# Antibody design against the BRCT domain of Anaplasma marginale DNA ligase

Target, the BRCT domain of Anaplasma marginale DNA ligase: RGSSAISGKTVVFTGTLESMSRTEAKLQAESLGAKVANSVSANTWLLVAGSNPGSKHEKALSLNVRVIDEQTWVKMVEDARS

Starting Fv, numbered sequentially along its heavy (HC) and light (LC) chains: VH: QVQLQESGPGLVKPSETLSLTCTVSGFSMDDYYWHWVRQAPGKGLEWLGVIEYDGDSNYNTPFTSRLTISVDTSKNQFSLKLSSVTAADTAVYYCARSDKGYFDHWGQGTLVTVSS VL: EIVLTQSPDFQSVTPKEKVTITCRASQSIGTRIHWYQQKPDQSPKLLIKHNSELESGIPSRFSGSGSGTDFTLTINSLEAEDAATYYCQQGSSGPWTFGQGTKLEIK

Predicted starting complex, target first:
């Protein structure tokens, strides 16, 4: 578990991911020191939205949680590893 | 191996609710996405919606007011309820699993006829 | 919504010949197209994922090509068992959509 910009942050996933499975995404985030939660709260740092996102997306908007798409997440992970 | 099997009534009266269950065997529901897709007789495939194991769901726009997809992971099942049906809802209904944007497993399909 | 338009709608084909089916997307989807075969009274069966990746157990006579908005499914030496309806599908943008289908019949 390395130190990175993602380390210690809480991440939530919603919707269908196209480049990886949900399990792969969770392991990827955890390998960078993130915490992966199943629900959005005010303490959520980031929501990653695949296609057809569900109610977590609406919750994130209502709590002003940052929302990004899968491509942005992949780039963020690449940057954290370099 | 993963198997999906639809069950439910094959005949539904107009204005009533169409209700189907898909039973998943051979794998945990946690890592995949669970869909309903239908096909009217002689027509193409129409995506209805998706649900994840934690209940997070999304529906195709025309169905948002009538469709509910639910999941019960203790039974390895997910279900469909489509309210206020008409003859236009007569179709073969498929449950399907997706990974990475494609459907890799399909149920056998069940014909539901909406008729008086 | 991404509309997928297949061509042709119907094709009558001779065994052992090469068959091509096209799928055009209303906006660019890179290589994120998937192809299915559906025989009468059967559920769809995945043939090709992500444009060119052959699904396990699918004969090598099936192949996919293209990018952006224009994609092609090819059957290099048609066999009688390939008589079916073929669908392209995208799952990168909601709602997920299928092409209208291409029906192949054997002469």
């Amino acid at each position: 578990r390395g130190s990175s910009a993602i380390s210690g942050k809480t991440v939530v996933f919603t919707g269908t991911l196209e480049s990886m499975s949900r399990t792969e995404a969770k392991l990827q985030a955890e390998s960078l020191g993130a915490k992966v939660a199943n629900s959005v709260s005010a303490n959520t740092w980031l929501l990653v939205a695949g296609s057809n996102p569900g109610s977590k997306h609406e919750k994130a908007l209502s709590l002003n949680v940052r929302v990004i798409d899968e491509q942005t997440w992949v780039k963020m992970v690449e940057d954290a590893r370099s | 191996q993963v198997q999906l099997q639809e069950s439910g009534p094959g005949l539904v009266k107009p204005s009533e609710t169409l209700s189907l269950t898909c039973t998943v065997s051979g794998f945990s529901m946690d890592d995949y996405y669970w869909h309903w897709v239908r096909q009217a007789p002689g027509k193409g495939l129409e995506w209805l919606g998706v649900i994840e194991y934690d209940g997070d769901s999304n529906y195709n726009t025309p169905f948002t007011s009538r469709l509910t997809i639910s999941v019960d992971t203790s039974k390895n099942q997910f279900s469909l309820k489509l309210s206020s049906v008409t003859a236009a809802d007569t179709a073969v209904y498929y449950c399907a699993r997706s990974d990475k944007g494609y459907f890799d497993h399909w149920g056998q399909g069940t014909l539901v006829t909406v008729s008086s | 919504e991404i509309v997928l338009t297949q061509s042709p709608d119907f094709q009558s084909v001779t065994p052992k010949e090469k068959v091509t089916i096209t799928c055009r997307a209303s906006q660019s989807i890179g290589t994120r197209i998937h192809w299915y075969q559906q025989k009468p009274d059967q559920s769809p069966k995945l043939l090709i994922k992500h444009n060119s990746e052959l699904e396990s157990g699918i004969p090598s006579r099936f192949s996919g090509s293209g990018s952006g908005t224009d994609f092609t499914l090819t059957i290099n030496s048609l066999e009688a068992e390939d008589a079916a309806t073929y669908y392209c599908q995208q799952g990168s943008s909601g709602p997920w959509t299928f092409g209208q289908g291409t029906k192949l019949e054997i002469k």

Every structure and binding effect here is computed rather than measured.

## HC loops around target G15 to T23

Round 1 makes HC Y33G/LC S92Y. HC Y33 lies against target G15, T16 and R22, hydrogen bonding to R22 and the backbone of G15 and L17, while LC S92 grazes target E18 and S51. Predicted affinity decreases. Glycine holds no steady contact, the new tyrosine only brushes target S51, and HC E52 loses its bonds to target G15 and R22. Emptying HC position 33 may unsettle its neighbours.

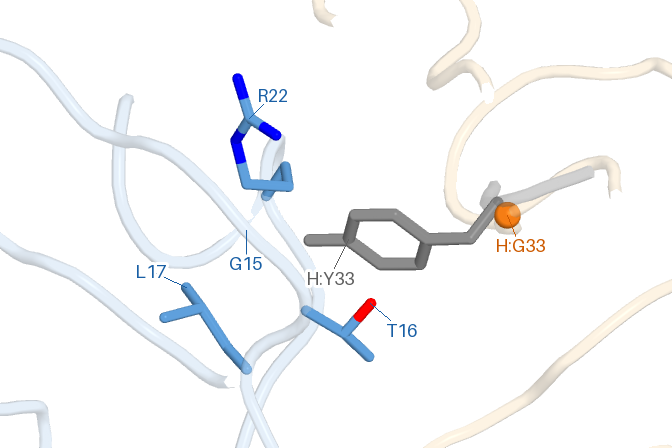
HC Y33G beside target G15, T16, L17 and R22, with the old side chain gray, the new residue orange and target residues blue. Each close-up shows one of several predicted models, with close polar atoms joined by dashes; the text follows the consensus of the predictions, so the two can differ.

Round 2 tries HC G101P/LC T31L. HC G101 just reaches target T16 and L17, and LC T31 has no steady partner. Predicted affinity is essentially unchanged, so the parent sequence stays. Proline settles against target T16, L17 and E18, but HC Y33 loses its bond to target L17 and HC K100 its salt bridge to target E24. Gains and losses may cancel.

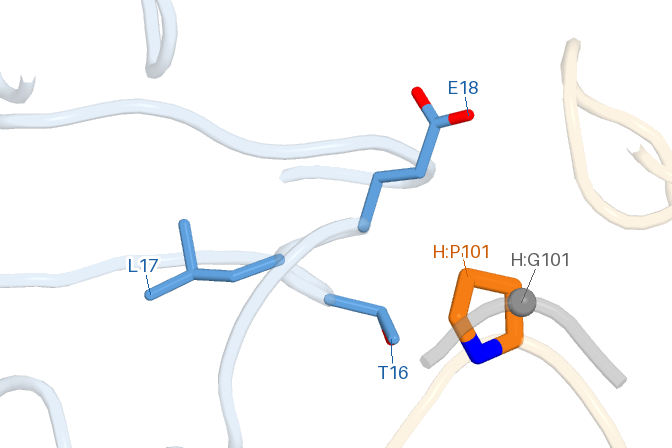
HC G101P with target T16, L17 and E18.

In round 3, HC D31S/G101Y replaces an aspartate hydrogen bonded to target T23, along with the same glycine. The result is a decrease in predicted affinity. Tyrosine bonds to target E18, but serine makes no lasting contact, and bonds to the target backbone at G15 and L17 disappear. The added bond apparently cannot offset the losses.

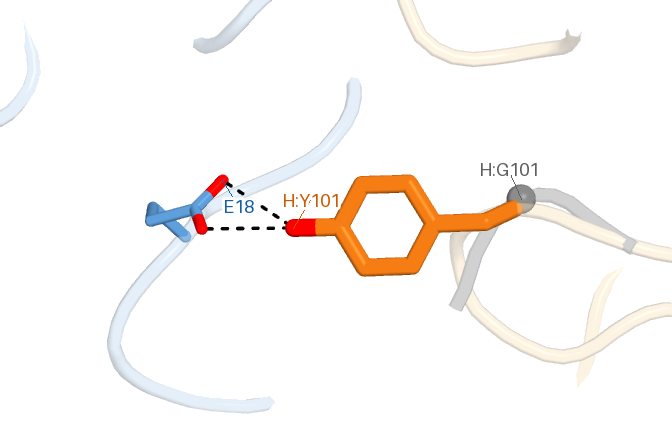
HC G101Y with target E18, the old binder overlaid on the new pose.

Round 4, HC Y33P/D54N, changes the tyrosine over target G15 and R22 and an aspartate salt-bridged to target K56. Predicted affinity decreases sharply, and no reliable complex emerges. Proline could distort CDR-H1 and asparagine gives up a charge pair, so either may be responsible.

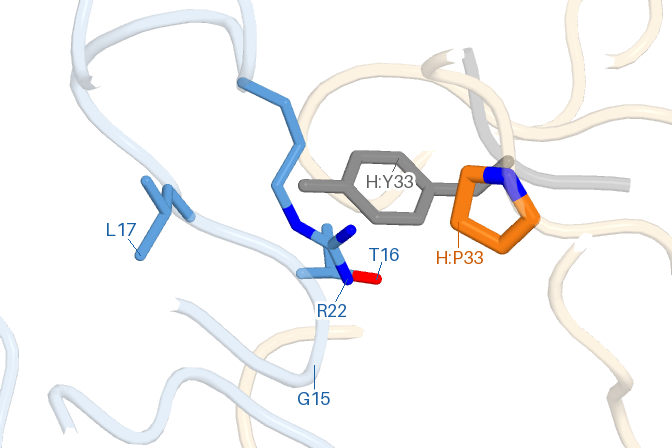
HC Y33P with target G15, T16, L17 and R22.

## CDR-H2 and CDR-L3 along target S51 to K56

Round 5 combines HC Y33E/D56G/K100E. Besides the tyrosine's contacts, this involves HC D56, which bonds to target T14 and the S55 backbone while touching G54 and K56, and HC K100, which rests on target E18 and M20 and pairs with E24. A large decrease in predicted affinity follows, with no dependable binding mode. Glutamate at HC 100 plausibly repels the target's acidic residues, and glycine cannot replace the aspartate's side-chain bonds.

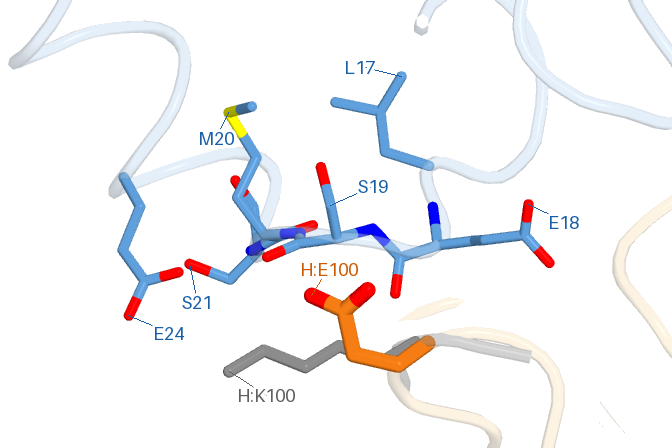
HC K100E overlaid on the parent pose, near target E18, M20 and E24.

Round 6 introduces HC D54Q/LC G91S/LC W96H. HC D54 pairs with target K56, LC G91 skims target E18 and S51, and LC W96 sits on target T16 and bonds to S51. Predicted affinity decreases steeply. The variant cannot be placed with confidence; losing the charge and shrinking the aromatic surface are both possible causes.

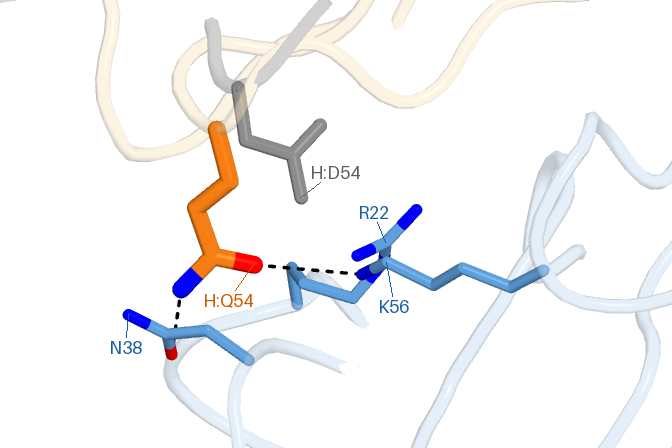
HC D54Q with target R22, N38 and K56.

The changes in round 7 are HC Y33W/HC N58L/LC G91Y. HC N58 lies against target N52 and bonds to the P53 backbone, while HC Y33 covers target G15, T16 and R22 and LC G91 makes only glancing contact. Predicted affinity decreases greatly, leaving no trustworthy structure. The larger rings may crowd the interface, and leucine's side chain cannot hydrogen bond.

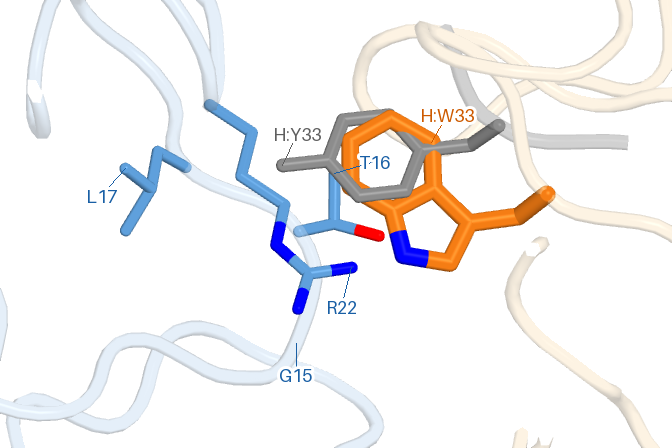
HC Y33W with target G15, T16, L17 and R22.

Round 8 tests HC D31N/E52D/D56P. HC D31 bonds to target T23, HC E52 to target R22 and the G15 backbone, and HC D56 to target T14 and the S55 backbone. There is a large decrease in predicted affinity, and the binding geometry is uncertain. Proline is a reasonable suspect, since it removes a well-connected carboxylate and constrains CDR-H2.

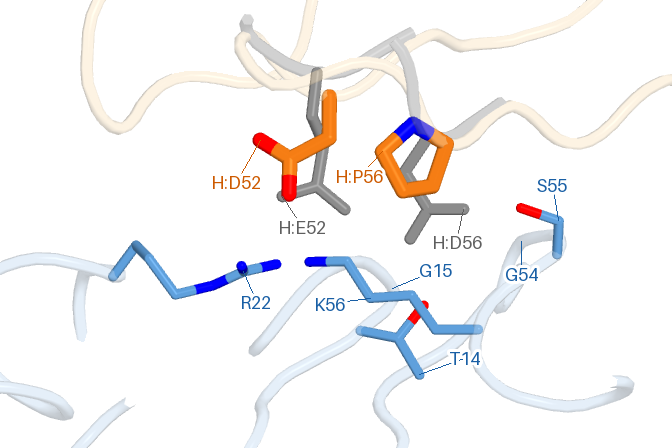
HC D56P/E52D overlaid on the parent pose, with target T14, G15, R22, S55 and K56.

Round 9 pairs HC N58T/LC G94N. The old asparagine contacts target N52 and P53, and the glycine lightly touches target S51 and N52. Predicted affinity decreases markedly, without a convincing complex to inspect. Both positions face target N52, so that loop may have little room for a branched or added side chain.

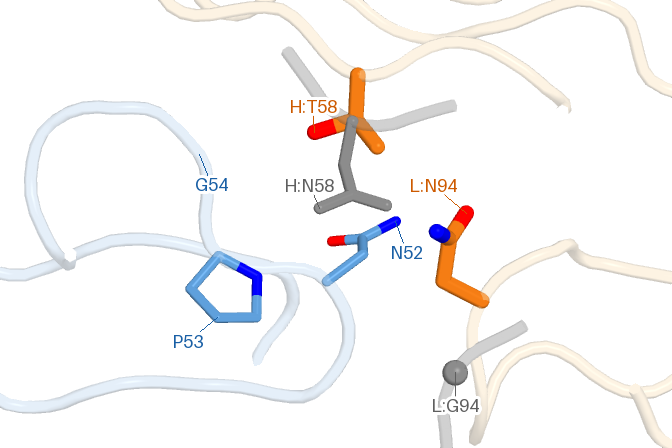
HC N58T/LC G94N with target N52, P53 and G54.

## Both chains around target G15 and T16

Round 10 makes HC S57T/HC G101P/LC G91L. The old residues make only faint contact: HC S57 with target P53 to S55, HC G101 with target T16 and L17, and LC G91 with target E18 and S51. Predicted affinity increases, and this variant becomes the parent sequence.

Leucine fits against target T16, S51 and N52, and proline against target T16 and E18, while threonine remains peripheral. HC D31 gains a salt bridge to target K26, although HC Y33 lets go of target T16 and L17. Filling the space around target T16 with nonpolar side chains probably helps. Proline brought no net gain in round 2, which points toward leucine or the combination, but no change is isolated.

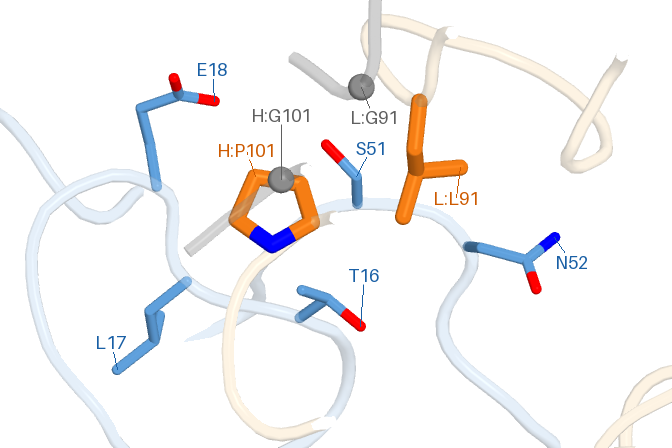
LC G91L/HC G101P with target T16, L17, E18, S51 and N52.

In round 11, HC D54Y/P101K replaces the aspartate that touches target N38 and pairs with K56, plus the proline on target T16 and E18. Predicted affinity decreases sharply. No reliable pose is available, but the likely costs are the lost salt bridge and the exchange of a compact ring for a long, charged chain.

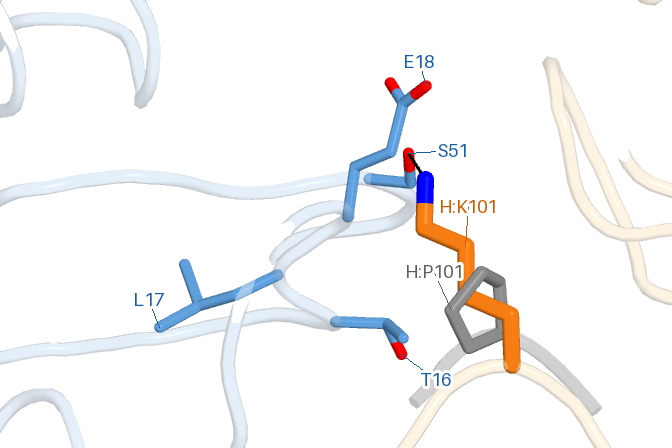
HC P101K with target T16, L17, E18 and S51.

Round 12 tries HC Y33N/E52S. Both old residues bond to the target G15 backbone; the tyrosine also bonds to target R22, and the glutamate forms salt bridges with target R22 and K56. Predicted affinity increases, and both changes enter the parent sequence.

Asparagine only brushes target G15 and T16, and serine has no steady partner. New hydrogen bonds appear elsewhere, from HC D56 to target T14, from HC N58 to target N52, and between the backbones of HC T57 and target S55. Smaller polar residues at both positions may let CDR-H2 seat better. The tyrosine is evidently dispensable in this setting, despite the earlier results at HC 33.

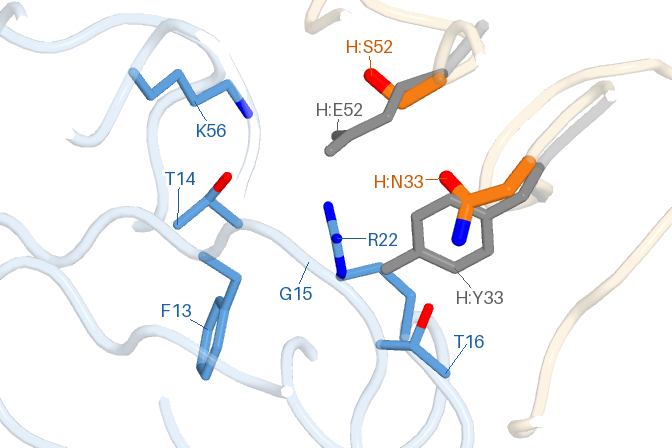
HC Y33N/E52S with target T14, G15, T16, R22 and K56.

## CDR-H2 and the flanking loops

Round 13 introduces HC D56N/LC S92T. HC D56 now hydrogen bonds to target T14, S55 and the backbone of S55 and K56, and the LC S92 backbone bonds to target S51. Predicted affinity shows a large decrease, and the complex cannot be modelled reliably. Asparagine has nearly the shape of aspartate, so the charge or hydrogen bond acceptors of HC D56 may matter, though threonine could also contribute.

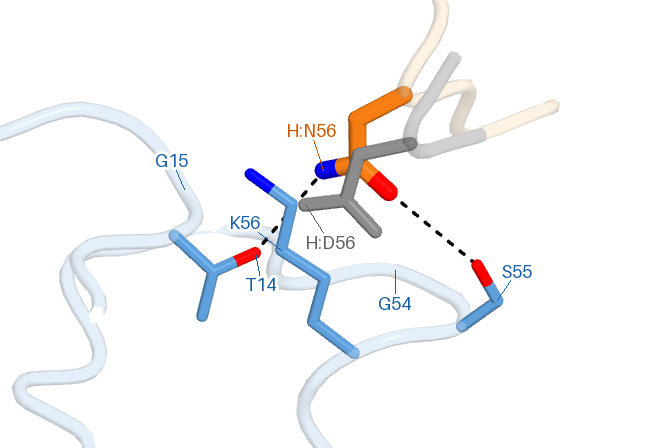
HC D56N with target T14, G54, S55 and K56.

Round 14 makes HC Y53W/N58R. The tyrosine hydrogen bonds to target K26 and N38, and the asparagine to target N52 and the P53 backbone. Predicted affinity decreases. Tryptophan leans on target N38 without bonding, while arginine keeps the bond to target P53 and merely touches N52. HC D31 also loses its salt bridge to target K26, and LC W96 its bond to target N52. Bulk seems a poor substitute for these polar contacts.

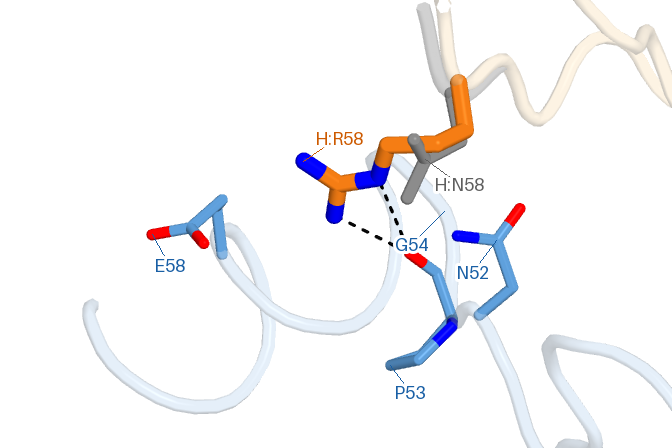
HC N58R with target N52, P53, G54 and E58.

For round 15, HC T57S/LC L91F changes a threonine whose backbone bonds to target S55 and the leucine against target T16, S51 and N52. Predicted affinity decreases steeply, with no credible pose. The starting design accommodates serine at HC 57, so suspicion falls on phenylalanine, which may be too large or rigid for the space.

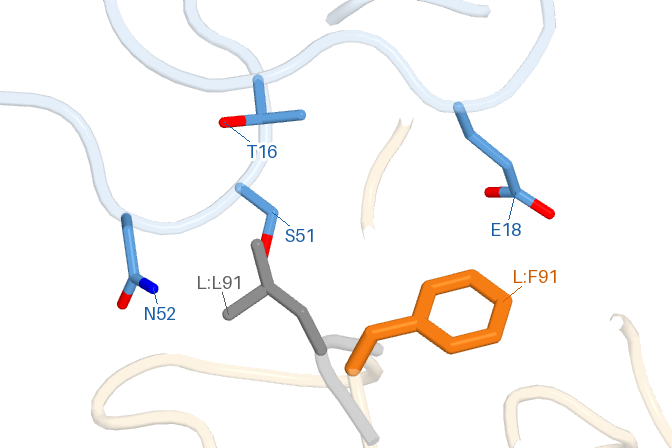
LC L91F with target T16, E18, S51 and N52.

Round 16 combines HC S52E/LC G30D/LC R32K. Of the old residues, only LC R32 has a steady contact, lying against target E18 in a salt bridge. A decrease in predicted affinity results. Glutamate regains its bonds to target G15, R22 and K56 and also bonds to T14, but the hydrogen bonds gained in round 12 vanish. Lysine touches target E18 without the salt bridge. Competition between HC E52 and D56 for target T14 could explain the result, as could the lost charge pair.

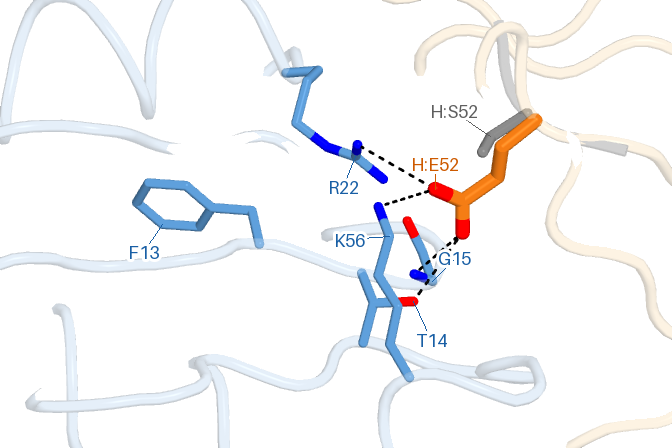
HC S52E with target T14, G15, R22 and K56.

## CDR-H1 and CDR-H3 beside target S21 to K26

Round 17 tests HC Y53W/G55A/D99T. HC Y53 bonds to target K26 and N38, HC G55 has no lasting contact, and HC D99 rests on target S21. Predicted affinity decreases. Tryptophan lies against target R22, alanine grazes target S55, and threonine only skims target T16, M20 and S21. As in round 14, losing the tyrosine's hydrogen bonds is a plausible cost, here alongside looser contact at HC 99.

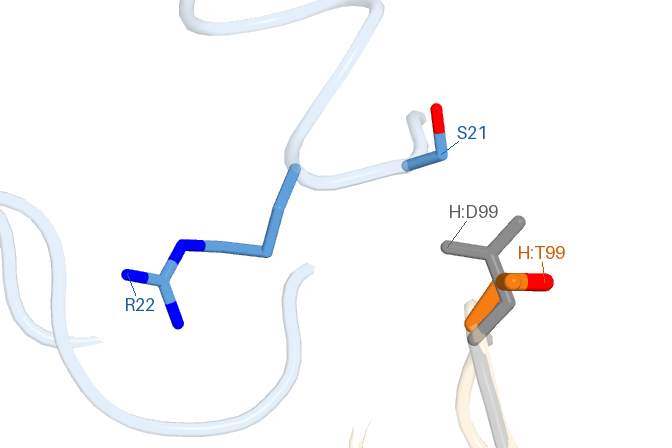
HC D99T with target S21 and R22.

Round 18 makes HC D31L/T57N. The aspartate bonds to target T23 and pairs with K26, while the threonine shares a backbone hydrogen bond with target S55. Predicted affinity increases, and both changes are kept. Leucine lies against target R22 and T23. Asparagine retains the backbone bond and adds further hydrogen bonding to target S55, although HC N58 loses its bond to target N52. Nonpolar contact with the helix, a closer hold on target S55, or both may account for the gain.

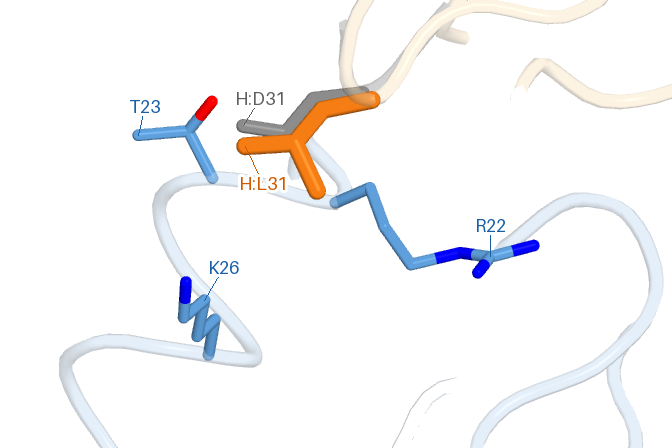
HC D31L with target R22, T23 and K26.

## The whole interface

The best design comes from round 18 and carries HC D31L/Y33N/E52S/S57N/G101P with LC G91L. It shows a large increase in predicted affinity over the start, and its interface is modelled with confidence.

Final sequence: VH: QVQLQESGPGLVKPSETLSLTCTVSGFSMDLYNWHWVRQAPGKGLEWLGVISYDGDNNYNTPFTSRLTISVDTSKNQFSLKLSSVTAADTAVYYCARSDKPYFDHWGQGTLVTVSS VL: EIVLTQSPDFQSVTPKEKVTITCRASQSIGTRIHWYQQKPDQSPKLLIKHNSELESGIPSRFSGSGSGTDFTLTINSLEAEDAATYYCQQLSSGPWTFGQGTKLEIK

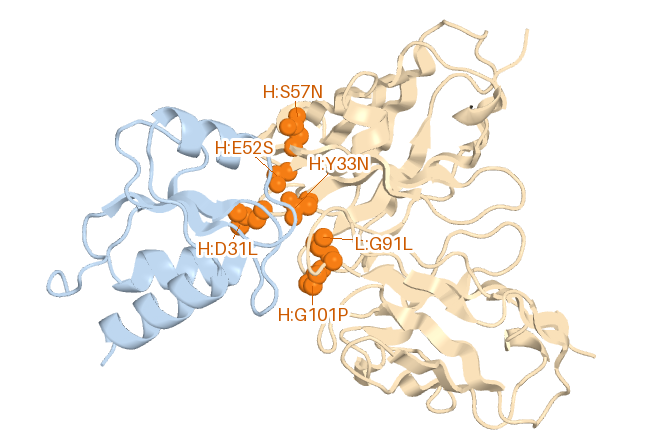
The whole final complex, with the target pale blue, the binder pale orange and side chains that differ from the start as orange spheres.

The predictions favor a polar CDR-H2 along target N52 to K56. That means aspartates at HC 54 and 56 by target K56 and T14, asparagines at HC 57 and 58 for target S55 and P53, and tyrosine at HC 53 for target N38. Small polar residues at HC 33 and 52, introduced together, appear to support this arrangement.

Around target T16 they favor moderately sized nonpolar residues, LC L91 and HC P101, with LC W96 nearby on target N52. At the edges, HC L31 covers target R22 and T23, HC D99 meets target S21 and R22, and LC R32 pairs with target E18.

They disfavor removing the charge at HC 54 or 56, replacing HC N58, and placing tryptophan at HC 53 or an aromatic ring at LC 91. Every round changes several residues at once, so these preferences are inferences from combinations.